Interviewer: The target is a helix-turn-helix transcriptional regulator from a Chloroflexota bacterium, possibly a single domain: MPFPHNLRRQRLAHFLSQAELARQSGLHALTISRLESGRVKPSTRTVRALAQALGTKPGELATPEEVAEADKGSIHY

The starting binder is a nanobody, numbered sequentially rather than by an antibody scheme: EVQLVESGGGLVRAGGSLRLSCAASLRTSSLEILDMGWFRQDPGKEREFVAAIGWDDGYTSYPDSVKGRFTISKDNARNAVYLQMNNLKPEDTAVYYCAVLVLDRSTGPELKYWGQGTQVTVSS

Computed backbone of the complex, before any changes:
Amino acid sequence: MPFPHNLRRQRLAHFLSQAELARQSGLHALTISRLESGRVKPSTRTVRALAQALGTKPGELATPEEVAEADKGSIHY
Amino acid sequence: EVQLVESGGGLVRAGGSLRLSCAASLRTSSLEILDMGWFRQDPGKEREFVAAIGWDDGYTSYPDSVKGRFTISKDNARNAVYLQMNNLKPEDTAVYYCAVLVLDRSTGPELKYWGQGTQVTVSS
Repeated sequence: MPFPHNLRRQRLAHFLSQAELARQSGLHALTISRLESGRVKPSTRTVRALAQALGTKPGELATPEEVAEADKGSIHY
Repeated sequence: EVQLVESGGGLVRAGGSLRLSCAASLRTSSLEILDMGWFRQDPGKEREFVAAIGWDDGYTSYPDSVKGRFTISKDNARNAVYLQMNNLKPEDTAVYYCAVLVLDRSTGPELKYWGQGTQVTVSS
């Protein structure tokens, strides 16, 4: 299941709004919205924060291919 | 600012079916439904997630315990959500609660509302 879809499913399974999940994960609500729409890829740090808030493992939330590369001055798609 | 009216509970024999309904009444036009769902609770236990539906995109979620037997659906025009429960088992016996998550666009707070619950009893 693609990460944007999987994130929304797991958030709904806890009956959390995007803003509530953002607060629990230390992220901004707009970040959750962009992640769930597929407009941005999550960083490794973001995936870990979301997984902790949702009570799941990072690998169960996103594949390595779905994670943005470390900031190297370029972005691979 | 939100009232939830649940109906459709009752007594049914194992293997039977019930359909729960829940209608949300929003008191102001600044409220927007984000998600609706169903939870259930046995006496002395924590509430258990049963089903949820995203209000705009219709995305549904179920735990494995009810997947394939329960179906959530919605009617946006009536601000209503439904739970079709098929092949009911005695372990499905519980009080079923409707829940709604709303956003108040004028103030910005997210609000959760719960119904008073409807009893579902499945006899063997």

Where does it sit?

Designer: Over the target's helical His5, Arg8, Arg9, Leu12, Ala13 and Glu20, and its loop residues Phe15 and Ser17. All structures and binding changes here are computed, with no measurement to confirm them.

Interviewer: Take glutamine in place of the binder's Asp57, tryptophan in place of Tyr59 and alanine in place of Glu110. The originals contact target Arg8, His5 and Arg9, and Ser17, respectively. Is this a better binder?

Designer: No, it is predicted to be worse, with no reliable placement. Removing the salt bridge to Arg8 may contribute.

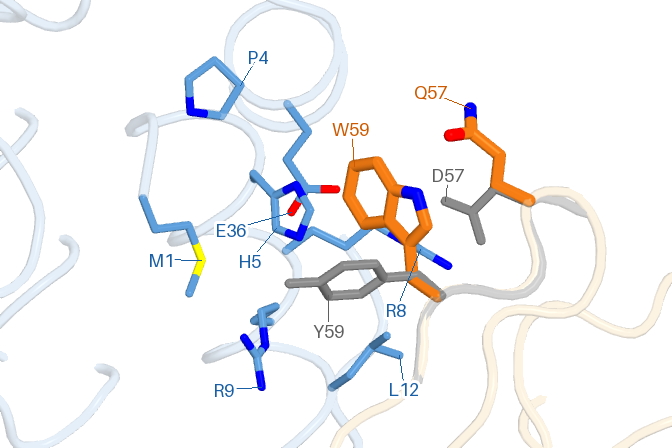
Tryptophan at 59 and glutamine at 57 near target His5, Arg8 and Arg9, with old side chains gray, new ones orange and target residues blue. Dashes in these pictures mark polar contacts in a single prediction; the text counts only contacts that most of the models share.

Interviewer: Would tryptophan in place of Gly37 and aspartate in place of Ser61 make a stronger candidate? Gly37 has no steady contact; Ser61 grazes target Arg9.

Designer: Weaker, the prediction suggests, and its position is uncertain. Tryptophan may not fit where glycine sits.

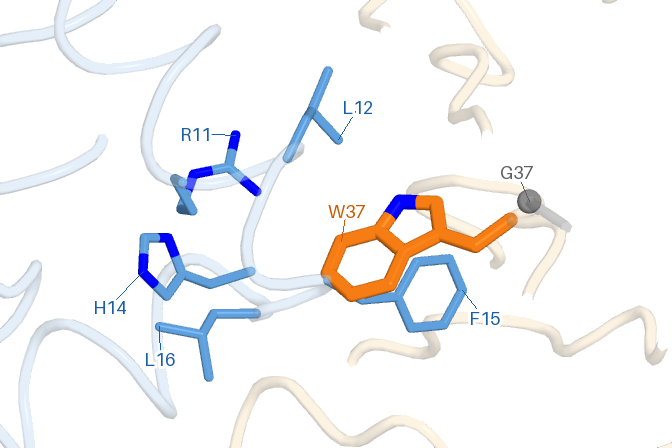
Tryptophan at 37 near target Leu12 and Phe15.

Interviewer: Binder Asp35 forms a salt bridge with target Arg8 and touches Leu12. Your verdict on serine in its place, with tyrosine in place of the noncontacting Leu111?

Designer: Looser, as modelled. There is no dependable structure to explain why.

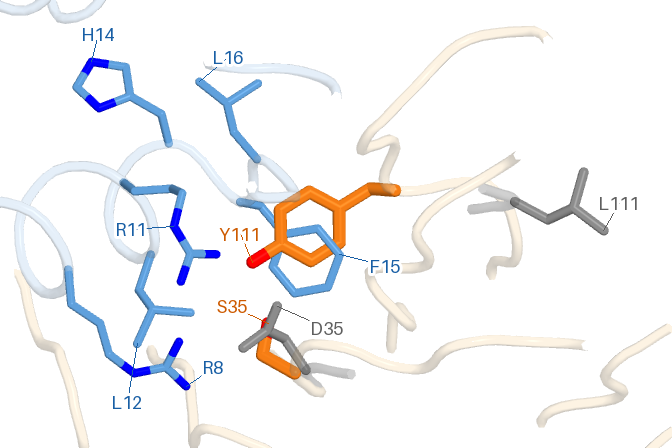
Serine at 35 and tyrosine at 111, with target Arg8, Leu12 and Phe15.

Interviewer: With that same tyrosine plus leucine in place of Gly54, which brushes target Arg8, is the binder less sticky?

Designer: Yes, it is predicted to be. Its placement is unresolved, and although tyrosine appears in both losses, neither isolates it.

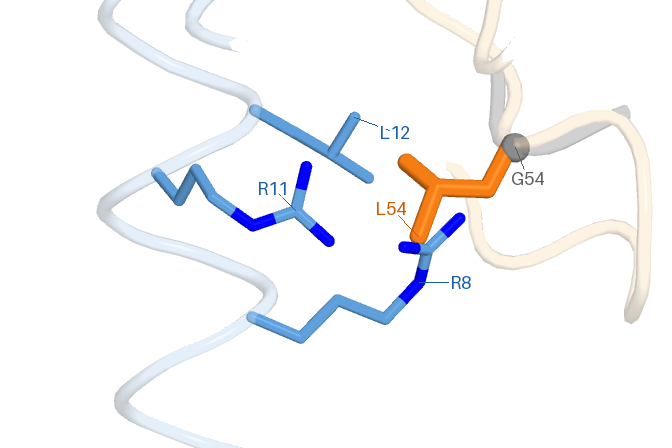
Leucine at 54 near target Arg8 and Leu12.

Interviewer: Does it help to put asparagine in place of Tyr59, isoleucine in place of Ala99 and arginine in place of Glu110? The originals meet target His5 and Arg9, Phe15, and Ser17, respectively.

Designer: No, predicted binding is worse. No clear arrangement emerges, and any of the three could be responsible.

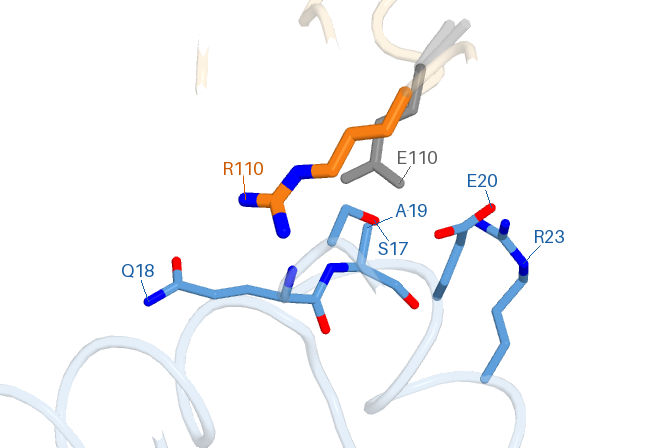
Arginine at 110 near target Ser17 and Glu20.

Interviewer: Stronger or weaker with glutamate in place of Leu101 and aspartate in place of Glu110? Both originals touch target Ser17, and the leucine also meets Phe15.

Designer: Weaker, it seems from the prediction, with no settled position. A charge may be unwelcome beside that aromatic ring.

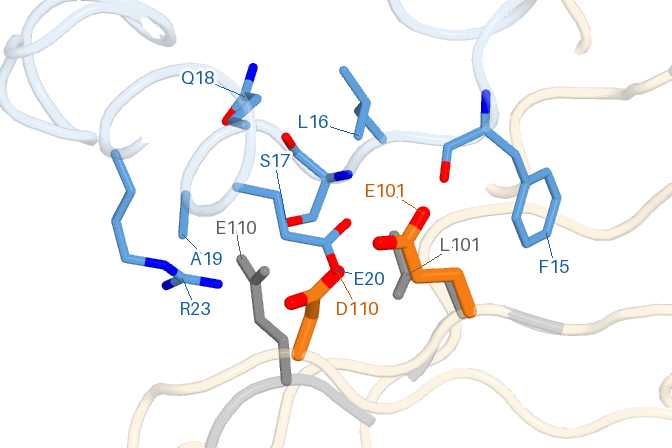
Glutamate at 101 and aspartate at 110 near target Phe15 and Ser17.

Interviewer: Consider aspartate in place of the noncontacting Glu32, glutamine in place of Asp35 and leucine in place of Gly54, the latter two originals lying by target Arg8. Tighter, looser or the same?

Designer: About the same, as computed, so the start remains the incumbent. The binder shifts: Gln35 hydrogen-bonds to target Leu12's backbone and touches Phe15, Leu54 meets target Arg9 and Leu12, and binder Asp57 pairs with Arg9. Lost packing elsewhere may cancel these gains.

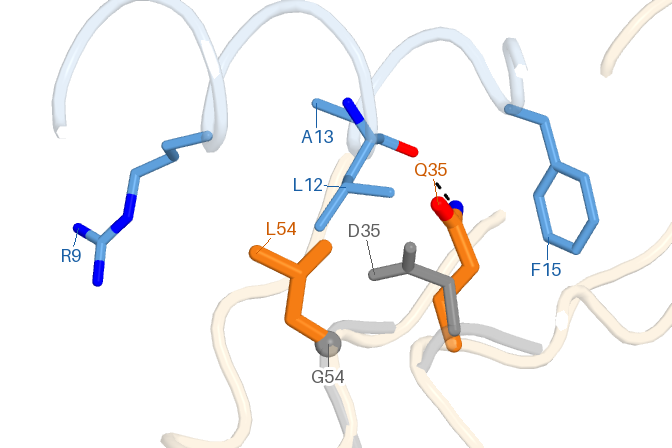
Glutamine at 35 and leucine at 54 near target Arg9, Leu12 and Phe15.

Interviewer: Binder Lys112 pairs with target Glu20 and hydrogen-bonds to Phe15's backbone. Is the binder less sticky with isoleucine there and arginine in place of Glu110, which touches target Ser17?

Designer: Yes, less sticky in the prediction, and hard to place. Isoleucine can make neither polar link, which plausibly contributes.

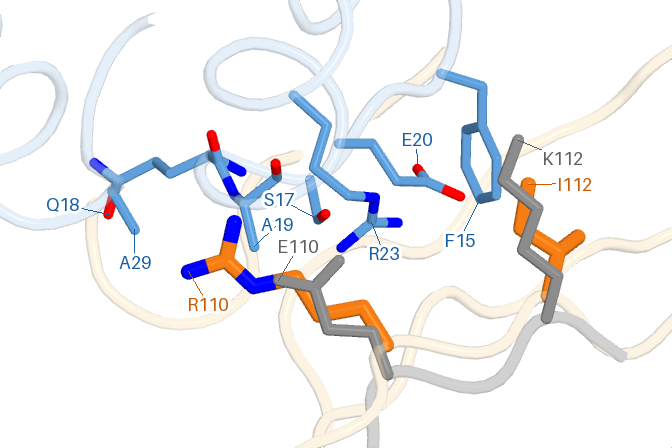
Arginine at 110 and isoleucine at 112 near target Phe15, Ser17 and Glu20.

Interviewer: Do valine in place of Asp35 and leucine in place of Glu110 improve it? Those acids contact target Arg8 and Leu12, and Ser17, respectively.

Designer: No, predicted binding is much the same. The binder shifts and Val35 rests against target Leu12 and Phe15, while Leu110 only skims the target. New packing may offset the lost salt bridge.

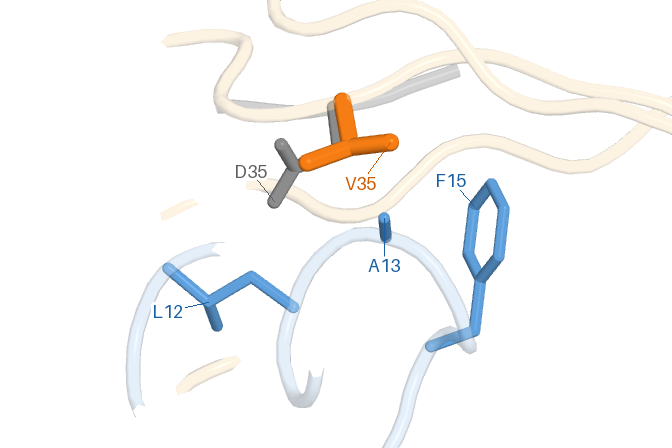
Valine at 35 near target Leu12 and Phe15.

Interviewer: Would valine in place of Asp35 with proline in place of Gly54 be stronger or weaker? Again, both originals lie by target Arg8.

Designer: Far stronger, by prediction, and this becomes the incumbent. In a shifted pose, Val35 covers target Leu12 and Phe15, binder Pro54 and Leu34 also meet Leu12, and binder Asp57 pairs with target Arg9. A nonpolar cluster around Leu12 probably helps, though neither edit is isolated.

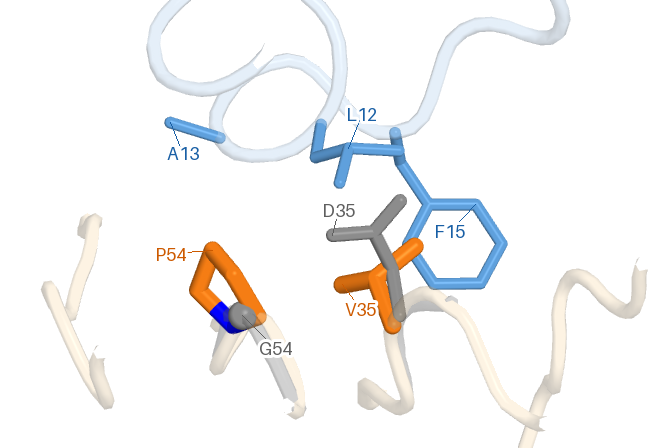
Valine at 35 and proline at 54 near target Leu12 and Phe15.

Interviewer: Your verdict on threonine in place of Asp57, now target Arg9's partner, and aspartate in place of Leu101, which touches target Ser17?

Designer: Much looser, as modelled, without a trustworthy pose. Losing the salt bridge or putting a charge near the nonpolar patch could be responsible.

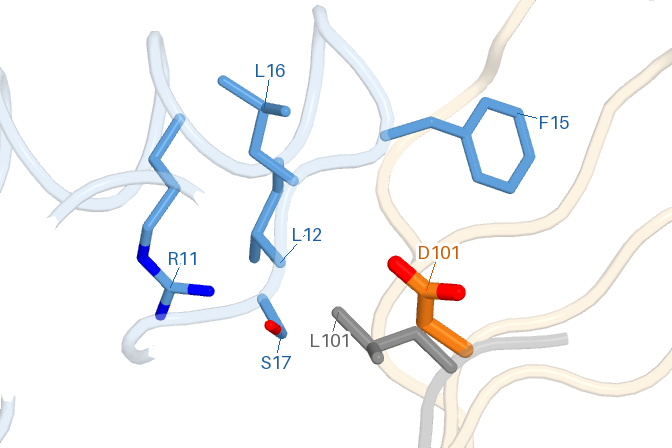
Aspartate at 101 near target Phe15, Leu16 and Ser17.

Interviewer: Is it less sticky with glutamate in place of Ala52 and glycine in place of Ser61? The alanine grazes target Leu12, Ala13 and Phe15; the serine hydrogen-bonds to Ala13's backbone.

Designer: Yes, that is the prediction. Glu52 presses against target Ala13 and Phe15, probably poor company for a charge, and glycine loses the hydrogen bond.

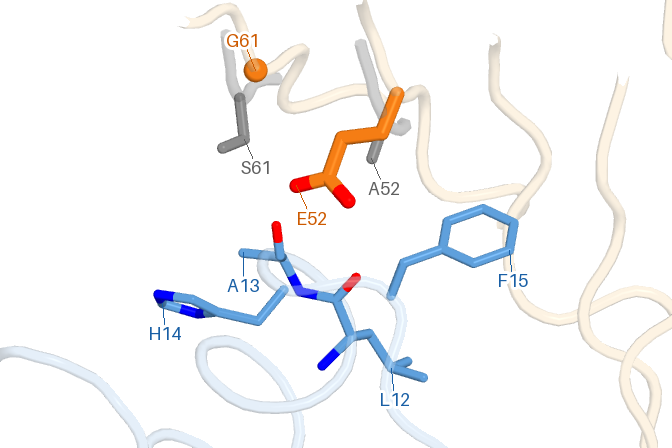
Glutamate at 52 and glycine at 61 near target Ala13 and Phe15.

Interviewer: Do arginine in place of the noncontacting Glu32 and valine in place of Pro54, which touches target Leu12, make a better binder?

Designer: Yes, far better by prediction, and both carry forward. Val54 reaches target Ala13 as well as Leu12, perhaps fitting the helix more closely. Arg32 makes no steady contact, but its contribution cannot be excluded.

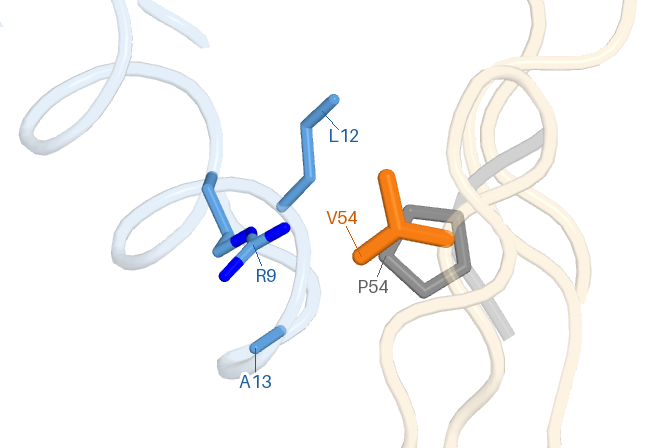
Valine at 54 near target Leu12 and Ala13.

Interviewer: Take arginine in place of Ser61, isoleucine in place of Leu101 and arginine in place of Leu111. The first now grazes target Ala13, the second touches Ser17, and the third has no steady partner. Stronger or weaker?

Designer: Stronger, as computed, making it the incumbent. Arg61 hydrogen-bonds to target Ala13's backbone and lies against His14, while Ile101 meets target Phe15 and Leu16. The broader coverage may explain it, since Arg111 finds no steady partner either.

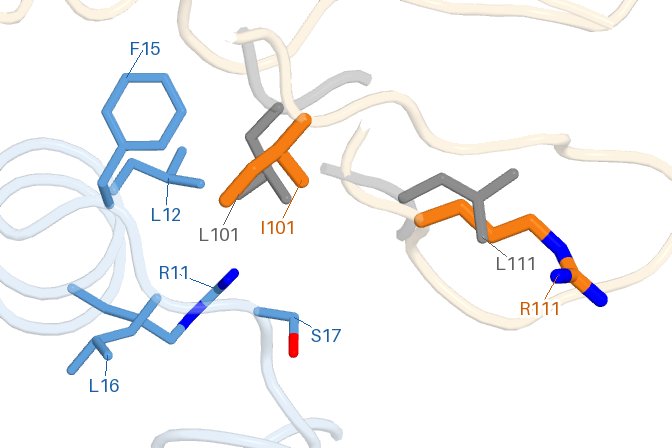
Isoleucine at 101 and arginine at 111, with target Phe15 and Leu16.

Interviewer: Your verdict on arginine in place of Val35, phenylalanine in place of Val54 and isoleucine in place of Lys112? The valines cover target Leu12, Ala13 and Phe15; the lysine holds Glu20 and Phe15's backbone.

Designer: Far looser in the prediction, with no credible placement. Charge and bulk may disrupt the nonpolar cluster, on top of losing lysine's links.

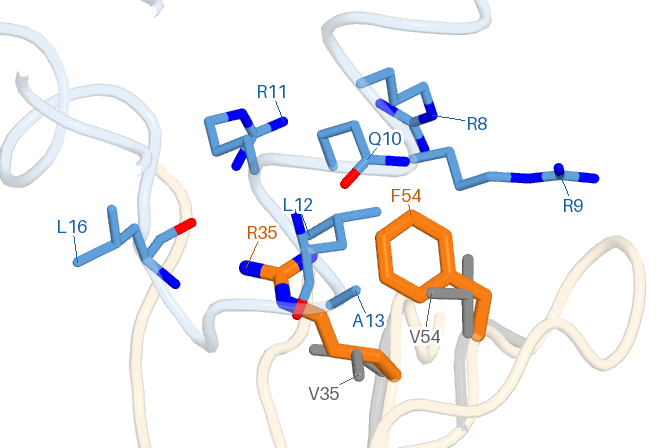
Arginine at 35 and phenylalanine at 54 near target Leu12 and Ala13.

Interviewer: Is it less sticky with isoleucine in place of Arg61 and tyrosine in place of Glu110? The arginine holds target Ala13 and His14; the glutamate now pairs with target Arg11 and hydrogen-bonds to Gln18's backbone.

Designer: Yes, much less, as modelled. Ile61 keeps only the packing against Ala13. Tyr110 hydrogen-bonds to Arg11 and touches Gln18, but the salt bridge and both backbone bonds disappear, which likely explains the drop.

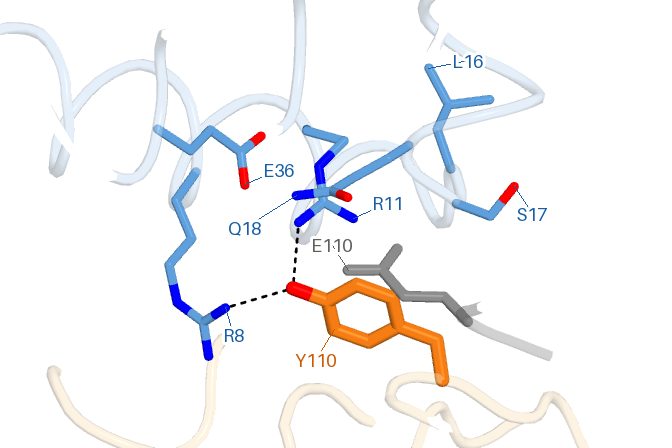
Tyrosine at 110 near target Arg11 and Gln18.

Interviewer: Do tryptophan in place of Ala99 and tyrosine in place of Lys112 improve it? Both originals contact target Phe15, and the lysine also pairs with Glu20.

Designer: No, predicted binding is far worse. Both rings touch Phe15 and tyrosine bonds to target Ser17's backbone, but the Glu20 bridge goes. Binder Val35, Ala52 and Val54 also lose packing, suggesting that the bulk displaces them.

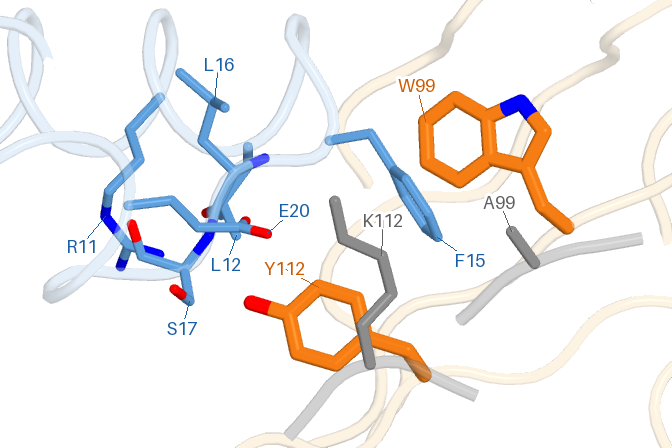
Tryptophan at 99 and tyrosine at 112 near target Phe15, Ser17 and Glu20.

Interviewer: Stronger or weaker with serine in place of Asp56, which brushes target Arg8, and phenylalanine in place of Tyr59, which lies against target Arg9 and Ala13?

Designer: Neither; the predictions are about equivalent, so the incumbent stays. Ser56 has no steady contact and Phe59 keeps the same packing, suggesting that the hydroxyl is dispensable.

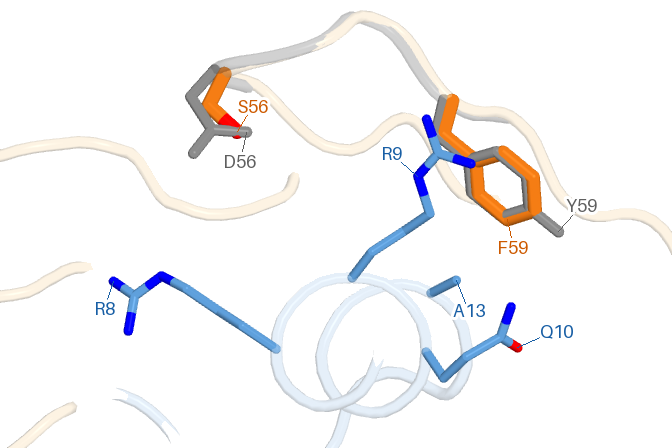
Serine at 56 and phenylalanine at 59 near target Arg8, Arg9 and Ala13.

Interviewer: Which candidate is best overall?

Designer: The one carrying Arg32, Val35, Val54, Arg61, Ile101 and Arg111, predicted to bind far better than the start, with a confidently modelled interface: EVQLVESGGGLVRAGGSLRLSCAASLRTSSLRILVMGWFRQDPGKEREFVAAIVWDDGYTRYPDSVKGRFTISKDNARNAVYLQMNNLKPEDTAVYYCAVIVLDRSTGPERKYWGQGTQVTVSS

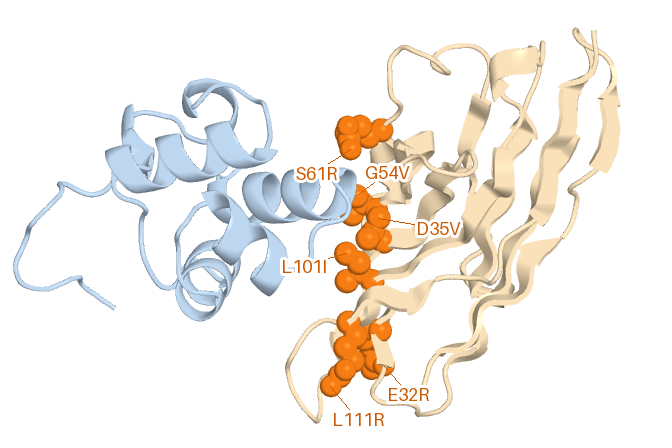
The final complex, with the target pale blue, the binder pale orange and changed side chains as orange spheres.

Interviewer: What does this target want from a binder?

Designer: The predictions favor a nonpolar center over target Leu12, Ala13, Phe15 and Leu16. The binder supplies compact, branched Val35, Val54 and Ile101, supported by Leu34, Phe39 and small Ala52 and Ala99.

Around that center they favor matched charges: binder Asp57 with target Arg9, binder Glu110 with target Arg11, and binder Lys112 with target Glu20. Binder Arg61, Glu110 and Lys112 also hydrogen-bond to the target's backbone, while either tyrosine or phenylalanine seems to serve at 59.

They disfavor candidates with acids at 52 or 101, arginine at 35, large rings at 37, 54 or 99, or those salt bridges removed. Since every candidate combines edits, each single-position preference remains an inference.